Biochemist: How does a small protein grip a surface where greasy aromatic and leucine side chains lie among positively charged lysines? That is the problem at this site on a haloacid dehalogenase-like hydrolase from Persicobacter.

The target is: MDSTTLVIFDLDNILPPSKYMQHFIPFAFGHKPSWSQDLFFLWKKKLYDFRLISENAYQRSLIKKYFKGINLFVLEEQCKRFFLKKSNLLFPENIRNKIKFHQLLDHQIIFISSLPKNLLYFWCREQSGLILANELEEKNELLTGNLKYNSLDDTLQMHWIKQKITPEYYSEVIVYSDKKENSKEWITYRRP

The starting minibinder, with 63 residues, is: SIFGLTQEEFDAELTKFFRAFAPKFAKFKEENKDNYEDADEIADAFGRKKFPGFLEELRRRAQ

Predicted structure:
């Protein structure tokens, strides 16, 4: 039996998708117009801050507002630029240290997120990790403002099925998440 | 600035608006529980109905 370890980081638990978006959107799309043109959206942020809409609902409204009509290749250039200048600063040092620890042990690393994969791809690749994430819907190279999947089921089993991961091939699986499912004796859950 | 307010002053006014939100939202939610799929959509719809009035009040004060 191979002595191999799989390590999974639940990025939604580490950095909420809407918080990541709040840094990305100003960076990628420039200065907002005068904020009188964005006043309608300020109440959406207050709904989220007051817990009157969910993380998923707020993320979807941000994507519909700011991504609709954007050229896919322009978005991907902004994602690369954001990675080079900003994205590593958003992740806590303790999480980066855990990633480095597992890299030193040659563990296979997978990142799970409800964000569109484009926003995280370069950061995850720099960590030598694979990304399991949502996708942006596009038509004729233009983003529609919709996510491809209504939700990314955060059960570990559904992520494995969608990505054809066979966890039984690993001698150990470590999951960094506050969300816990039925454990098997070879799966260890750790807080992020 | 917006309506003669700094960003911080505008955020404070918006926060006061949302603190007044809850009693009226409870009534709206009950009246519309069958018109929307879930509580997120009801909250969003209520905000859309009330935010224009909030802006108009701020605009009136600036005059």
């Amino acid at each position: 039996m191979d002595s191999t370890t799989l390590v999974i980081f639940d990025l939604d638990n580490i950095l909420p998708p809407s918080k990541y978006m709040q840094h990305f959107i100003p960076f990628a799309f420039g200065h907002k117009p005068s904020w009188s043109q964005d006043l309608f959206f300020l109440w959406k942020k207050k709904l989220y801050d007051f817990r009157l809409i969910s993380e998923n609902a707020y993320q979807r409204s941000l994507i519909k507002k700011y991504f609709k009509g954007i050229n896919l290749f322009v978005l991907e250039e902004q994602c690369k630029r954001f990675f080079l200048k900003k994205s590593n600063l958003l992740f806590p040092e303790n999480i980066r240290n855990k990633i480095k620890f597992h890299q030193l042990l040659d563990h296979q690393i997978i990142f799970i997120s409800s964000l569109p994969k484009n926003l995280l791809y370069f950061w995850c690749r720099e960590q030598s990790g694979l990304i399991l994430a949502n996708e942006l819907e596009e038509k004729n190279e233009l983003l529609t403002g919709n996510l491809k999947y209504n939700s990314l089921d955060d059960t570990l089993q559904m992520h494995w099925i969608k990505q054809k991961i066979t966890p039984e091939y690993y001698s150990e699986v470590i999951v960094y998440s506050d969300k816990k499912e039925n454990s098997k004796e070879w799966i260890t859950y750790r807080r992020p | 600035s917006i309506f003669g307010l700094t960003q911080e002053e505008f955020d404070a006014e918006l926060t006061k608006f949302f603190r007044a939100f809850a009693p009226k939202f409870a009534k709206f939610k009950e009246e519309n529980k069958d018109n929307y799929e879930d509580a997120d959509e009801i909250a969003d719809a209520f905000g859309r109905k009330k935010f224009p009035g909030f802006l108009e009040e701020l605009r009136r004060r600036a005059q």

Structural biologist: Every structure and outcome here is a computer prediction, with nothing measured in a lab. Each variant is compared with the current lead, initially the starting binder.

Biochemist: Binder Asp44 forms a salt bridge with target Lys44. What about aspartate 44 to alanine?

Structural biologist: That is expected to reduce affinity. No reliable pose emerges, plausibly because alanine cannot pair with the lysine's charge.

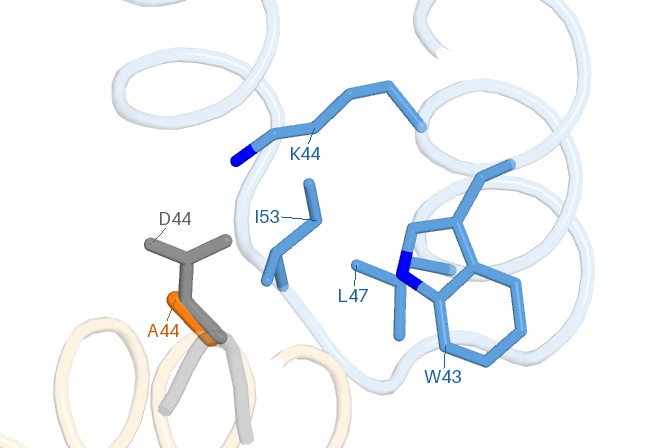
Aspartate 44 to alanine, with the old side chain gray, the new one orange, and target Trp43, Lys44, Leu47 and Ile53 blue. Dashes in these pictures mark polar contacts in a single prediction; the text goes by what most predictions agree on, which may be fewer bonds.

Biochemist: And phenylalanine 10 to histidine? That ring rests against target Trp35, Leu39 and Leu42.

Structural biologist: A large reduction in affinity is expected. The binder's placement becomes uncertain, and histidine is probably too polar for this patch.

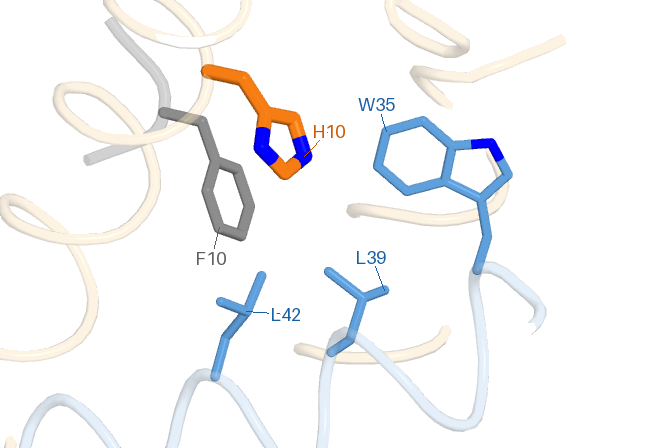
Phenylalanine 10 to histidine, beside target Trp35, Leu39 and Leu42.

Biochemist: Binder Leu5, in a loop, has no lasting target contact. What does leucine 5 to lysine do?

Structural biologist: It is expected to reduce affinity sharply, leaving no dependable pose. The contacts don't explain this; perhaps leucine supports the binder's own fold.

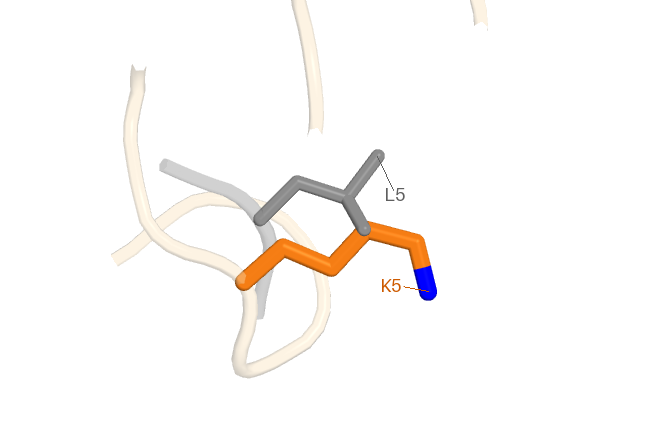
Leucine 5 to lysine, with no target residue close enough to draw.

Biochemist: How about leucine 55 to methionine, where the binder's second helix meets target Leu39?

Structural biologist: Expected affinity is essentially unchanged, so leucine stays. Methionine keeps that contact, suggesting either greasy chain serves, although binder Arg48 loses target Phe40 and binder Phe51 loses target Leu39.

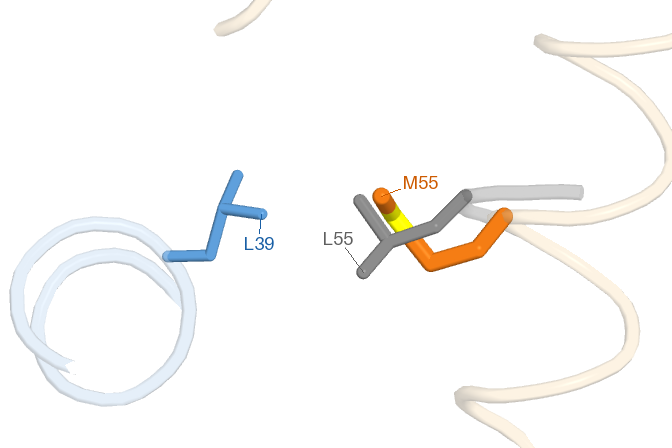
Leucine 55 to methionine, beside target Leu39.

Biochemist: Binder Phe18 lies against target Trp43, Lys46, Leu47 and Phe50. What follows from phenylalanine 18 to asparagine?

Structural biologist: The replacement is expected to reduce affinity. The complex is poorly defined, and asparagine may suit these largely nonpolar neighbours badly.

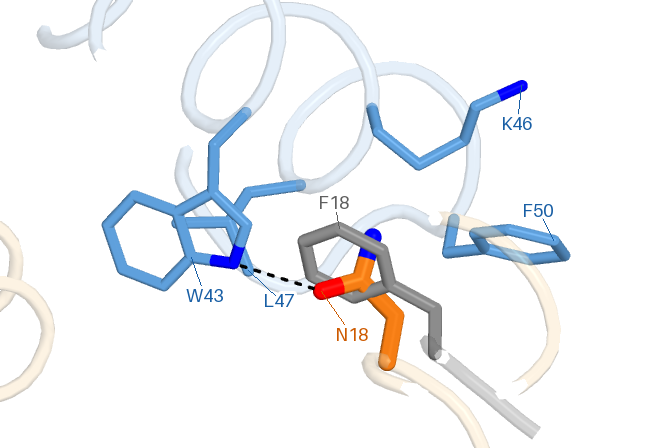
Phenylalanine 18 to asparagine, among target Trp43, Lys46, Leu47 and Phe50.

Biochemist: And leucine 14 to arginine, where the first helix touches target Leu42 and Lys46?

Structural biologist: Expect greatly reduced affinity. No convincing pose remains, probably because a positive charge replaces hydrophobic packing beside a lysine.

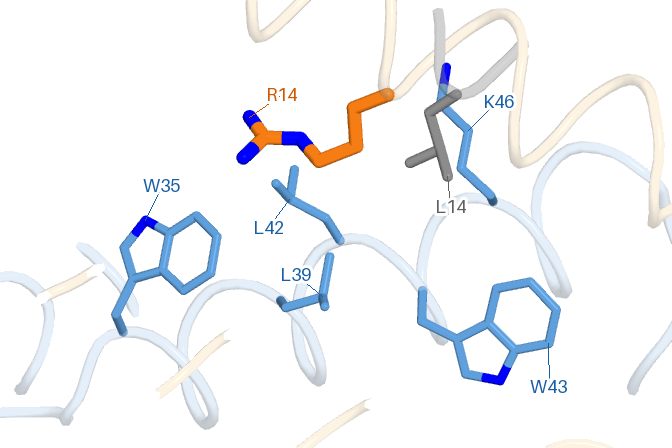
Leucine 14 to arginine, near target Leu42, Trp43 and Lys46.

Biochemist: Binder Phe21 only grazes target Leu47. What about phenylalanine 21 to leucine?

Structural biologist: It is expected to reduce affinity, and the docking becomes unclear. So faint a contact hardly explains that; the ring might brace the binder's helices.

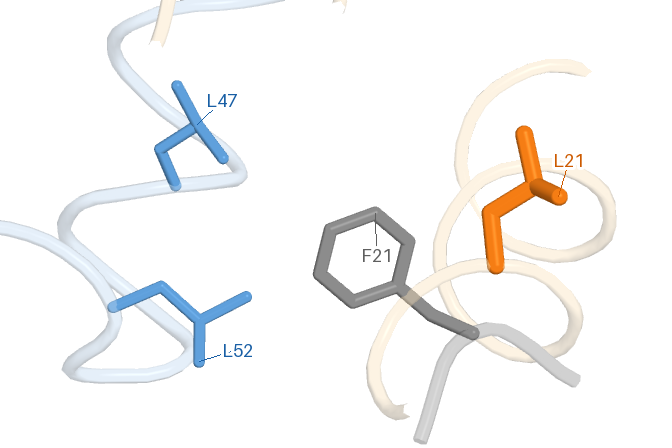
Phenylalanine 21 to leucine, near target Leu47 and Leu52.

Biochemist: One variant combines phenylalanine 10 to lysine, arginine 48 to valine and phenylalanine 51 to methionine. Between them, the originals cover target Trp35, Leu39, Phe40, Leu42 and Trp43.

Structural biologist: Together they are expected to reduce affinity severely, with no trustworthy pose. Lost aromatic packing is a likely cause, but no single replacement can be blamed.

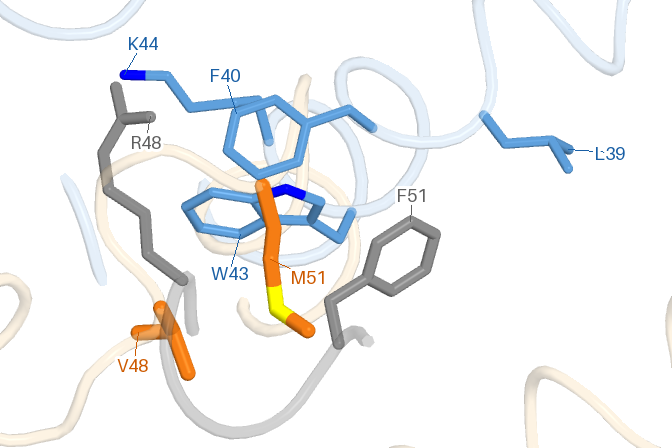
Phenylalanine 51 to methionine and arginine 48 to valine, laid onto the earlier pose by target Leu39, Phe40, Trp43 and Lys44.

Biochemist: What about phenylalanine 18 to threonine, replacing the ring that meets target Trp43, Lys46, Leu47 and Phe50?

Structural biologist: This is expected to enhance affinity, and becomes the current lead. Threonine hydrogen-bonds to target Trp43 while touching Lys46 and Phe50. Binder Thr15 also reaches target Phe50, and binder Asp40 pairs with target Lys44 and Lys64. Unlike asparagine, threonine offers a methyl beside its polar group, which may suit this mixed surface.

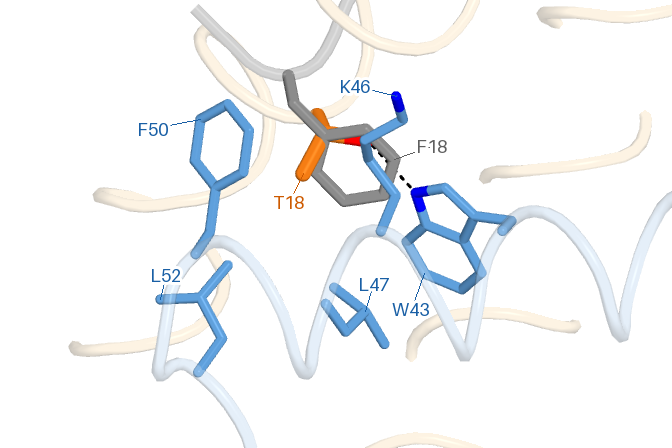
Phenylalanine 18 to threonine, among target Trp43, Lys46 and Phe50.

Biochemist: Now take aspartate 11 to tyrosine, threonine 18 to glutamate and aspartate 40 to proline. Besides Thr18's contacts, that involves Asp11's bridge to target Lys46 and Asp40's links to target Lys44, Ser61 and Lys64.

Structural biologist: Affinity is expected to be much reduced. The binder finds no clear placement; lost salt bridges, a crowded glutamate or proline in a helix could each contribute.

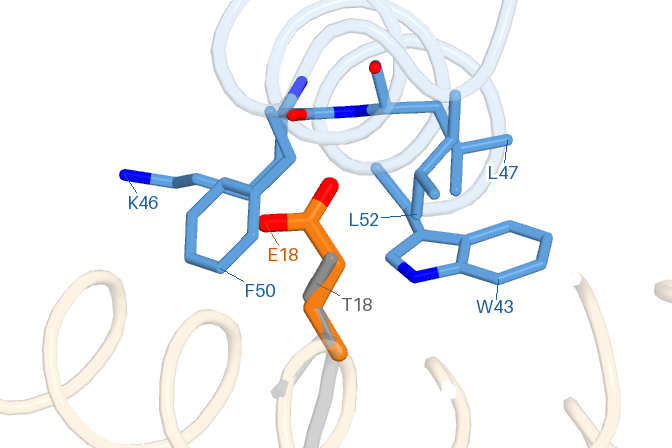
Threonine 18 to glutamate, laid onto the earlier pose near target Trp43, Lys46 and Phe50.

Biochemist: And aspartate 38 to asparagine, at a loop position with no regular target partner?

Structural biologist: Enhanced affinity is expected, so it joins Thr18 in the current lead. Binder Asn38 and Asp40 now lean on target Arg60, while Ile2 loses target Leu39 and Thr18 loses its hydrogen bond. Removing a charge may let this acidic loop settle differently.

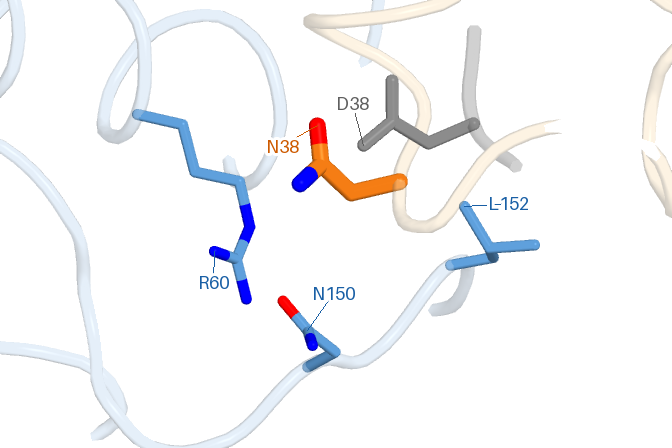
Aspartate 38 to asparagine, near target Arg60, Asn150 and Leu152.

Biochemist: Consider alanine 22 to tryptophan, asparagine 38 to aspartate and phenylalanine 51 to tyrosine. On the target, the alanine touches Leu52, the asparagine Arg60, and the phenylalanine Leu39, Phe40 and Trp43.

Structural biologist: The combination is expected to reduce affinity greatly, and yields no credible pose. Besides undoing the previous gain, it adds bulk and a hydroxyl that may fit poorly, though these effects can't be separated.

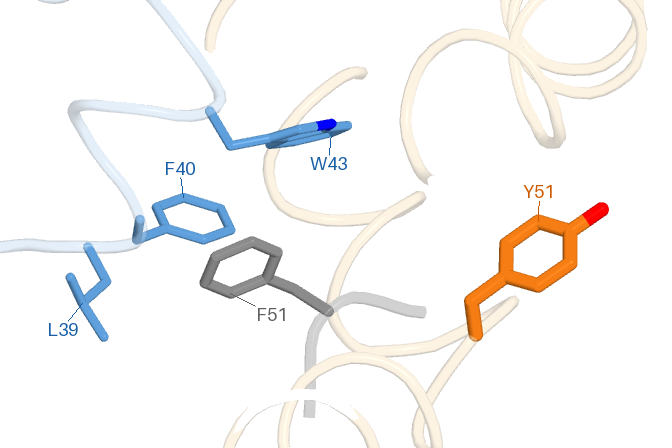
Phenylalanine 51 to tyrosine, laid onto the earlier pose by target Leu39, Phe40 and Trp43.

Biochemist: What of phenylalanine 10 to valine, phenylalanine 25 to tryptophan and phenylalanine 46 to valine? The first covers target Trp35, Leu39 and Leu42, the second Leu47, Leu52 and Ile53, and the third Trp43.

Structural biologist: They are expected to reduce affinity. Val10 just brushes target Leu39, Trp25 keeps only target Leu52, and Val46 has no stable partner. Binder Ile2 and Leu58 gain contacts while Arg19, Lys29 and Asn38 lose some. Thinner packing overall is the likely cost.

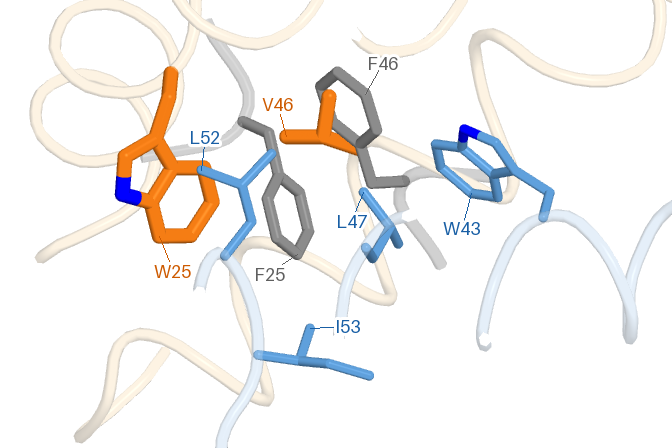
Phenylalanine 25 to tryptophan and phenylalanine 46 to valine, near target Trp43, Leu47, Leu52 and Ile53.

Biochemist: Next come phenylalanine 25 to tyrosine, glycine 47 to glutamate and proline 52 to alanine. The ring meets target Leu47, Leu52 and Ile53, the glycine skims target Phe40 and Trp43, and the proline has no consistent contact.

Structural biologist: This set is expected to enhance affinity, and all three enter the current lead. Glu47 lies along target Phe40, Trp43 and Leu47 and forms a salt bridge with Lys44. Tyr25 keeps target Leu52 and Ile53, while Ala52 stays off the interface. Binder Thr18 regains its hydrogen bond, and Asp40 pairs with target Arg60 as Asn38 leaves it. Filling a gap and removing a helical proline may both help, but neither is isolated.

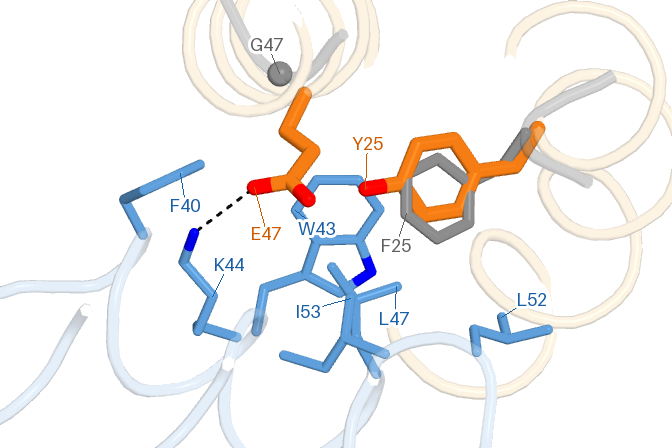
Glycine 47 to glutamate and phenylalanine 25 to tyrosine, with target Phe40, Trp43, Lys44, Leu47, Leu52 and Ile53.

Biochemist: Binder Leu14 now touches target Leu42, Trp43 and Lys46. How does leucine 14 to phenylalanine fare?

Structural biologist: Reduced affinity is expected. The ring keeps those partners and some contacts appear elsewhere, but binder Ile2 and Gln7 lose target Trp35, and Ile2 also loses target Leu39. The bulk may lift that end away.

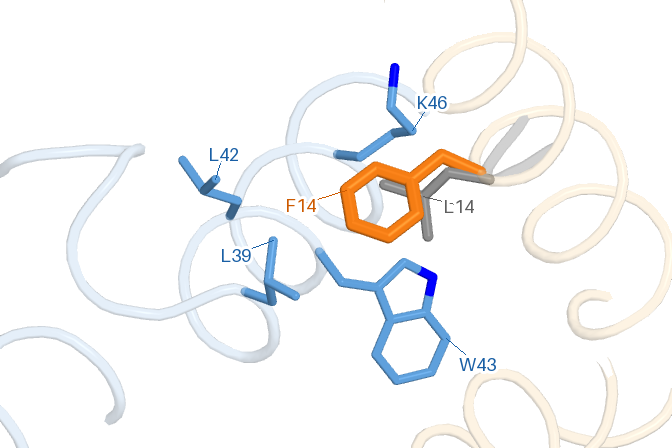
Leucine 14 to phenylalanine, with the old binder laid onto the new pose by target Leu42, Trp43 and Lys46.

Biochemist: And aspartate 40 to glutamate, at the salt bridge with target Arg60?

Structural biologist: That is expected to reduce affinity. Glutamate still touches target Arg60 but pairs with Lys64, and binder Asp44 loses its bridge to target Lys44. Reach seems to matter as well as charge.

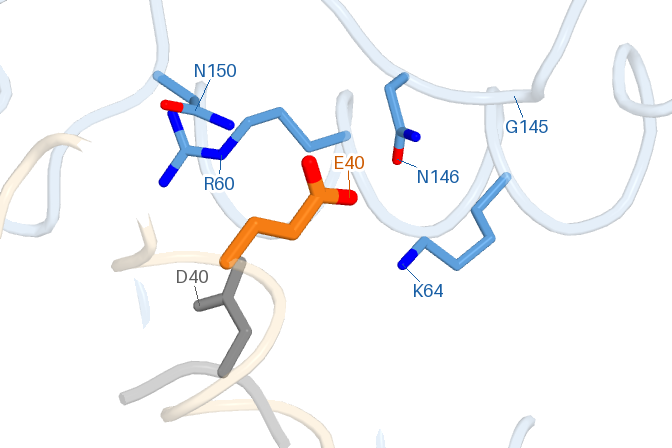
Aspartate 40 to glutamate, near target Arg60 and Lys64.

Biochemist: Binder Thr15 hydrogen-bonds to target Lys46. What about threonine 15 to glycine?

Structural biologist: The expected effect is reduced affinity. That bond disappears, as does binder Asp11's bridge to the same lysine, although Glu47 gains packing against target Lys44. Threonine may position Lys46, and glycine may loosen the helix.

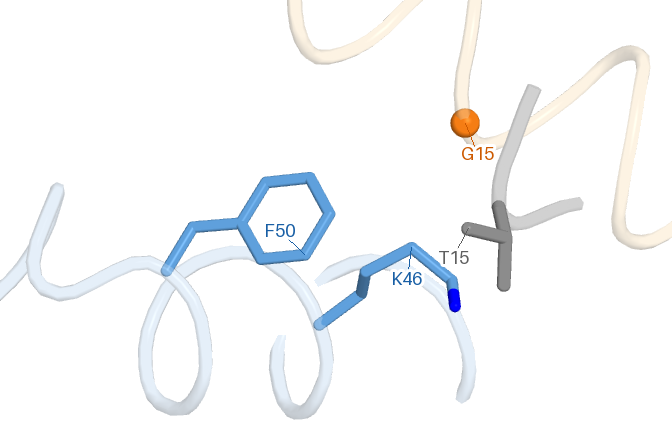
Threonine 15 to glycine, beside target Lys46 and Phe50.

Biochemist: And glutamine 7 to valine, where the binder rests on target Trp35?

Structural biologist: Predicted affinity stays about level, so glutamine remains. Valine makes no persistent contact and binder Ile2 loses target Leu39, suggesting these particular contacts matter little.

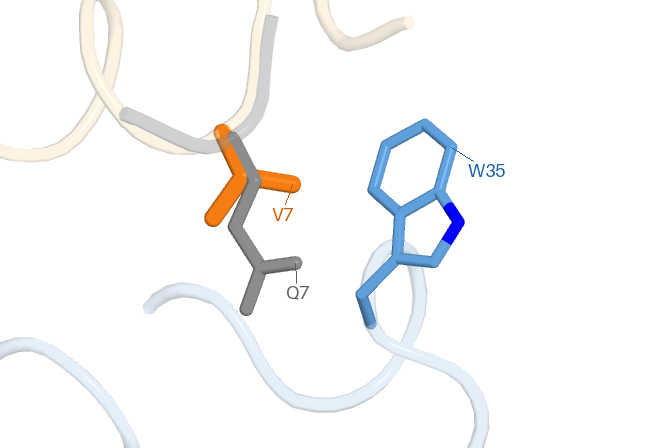
Glutamine 7 to valine, beside target Trp35.

Biochemist: Which design comes out best?

Structural biologist: The one carrying Thr18, Tyr25, Asn38, Glu47 and Ala52, which together are expected to enhance affinity greatly over the start, with a confidently modelled interface.

Its sequence is: SIFGLTQEEFDAELTKFTRAFAPKYAKFKEENKDNYENADEIADAFERKKFAGFLEELRRRAQ

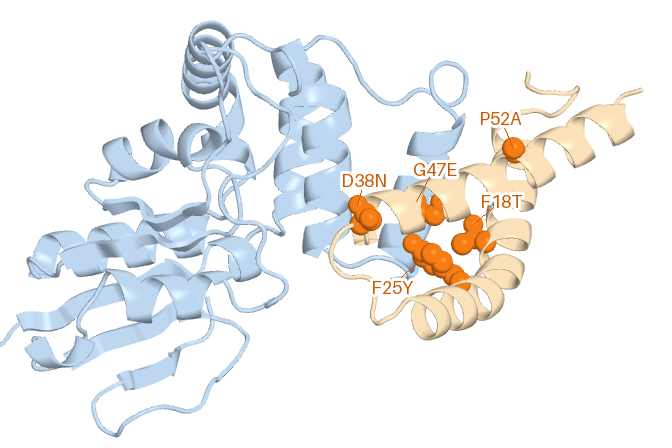
The final complex, with the target pale blue, the binder pale orange and side chains that differ from the start as orange spheres.

Biochemist: So what does this target want from a binder?

Structural biologist: The predictions favor a hydrophobic centre, with binder Phe10, Leu14 and Phe51 over target Leu39, Phe40, Leu42 and Trp43. Aromatic rings at binder positions 21 and 25 extend it to target Leu47, Leu52 and Ile53. Position 55 accepts leucine or methionine, while position 18 prefers threonine to phenylalanine or asparagine.

Around that centre, they favor partners for the target's positive charges: binder Asp11 and Thr15 for Lys46, Asp44 and Glu47 for Lys44, and the short Asp40 for Arg60. Neutral asparagine is preferred at binder position 38, and Tyr25, Glu47 and Ala52 are supported only as a set.

They disfavor histidine at binder position 10, positive charge or extra bulk at 14, and stripping the polar side chains from 15 or 44. They also caution against treating residues such as Leu5 as free to change just because they lie off the interface.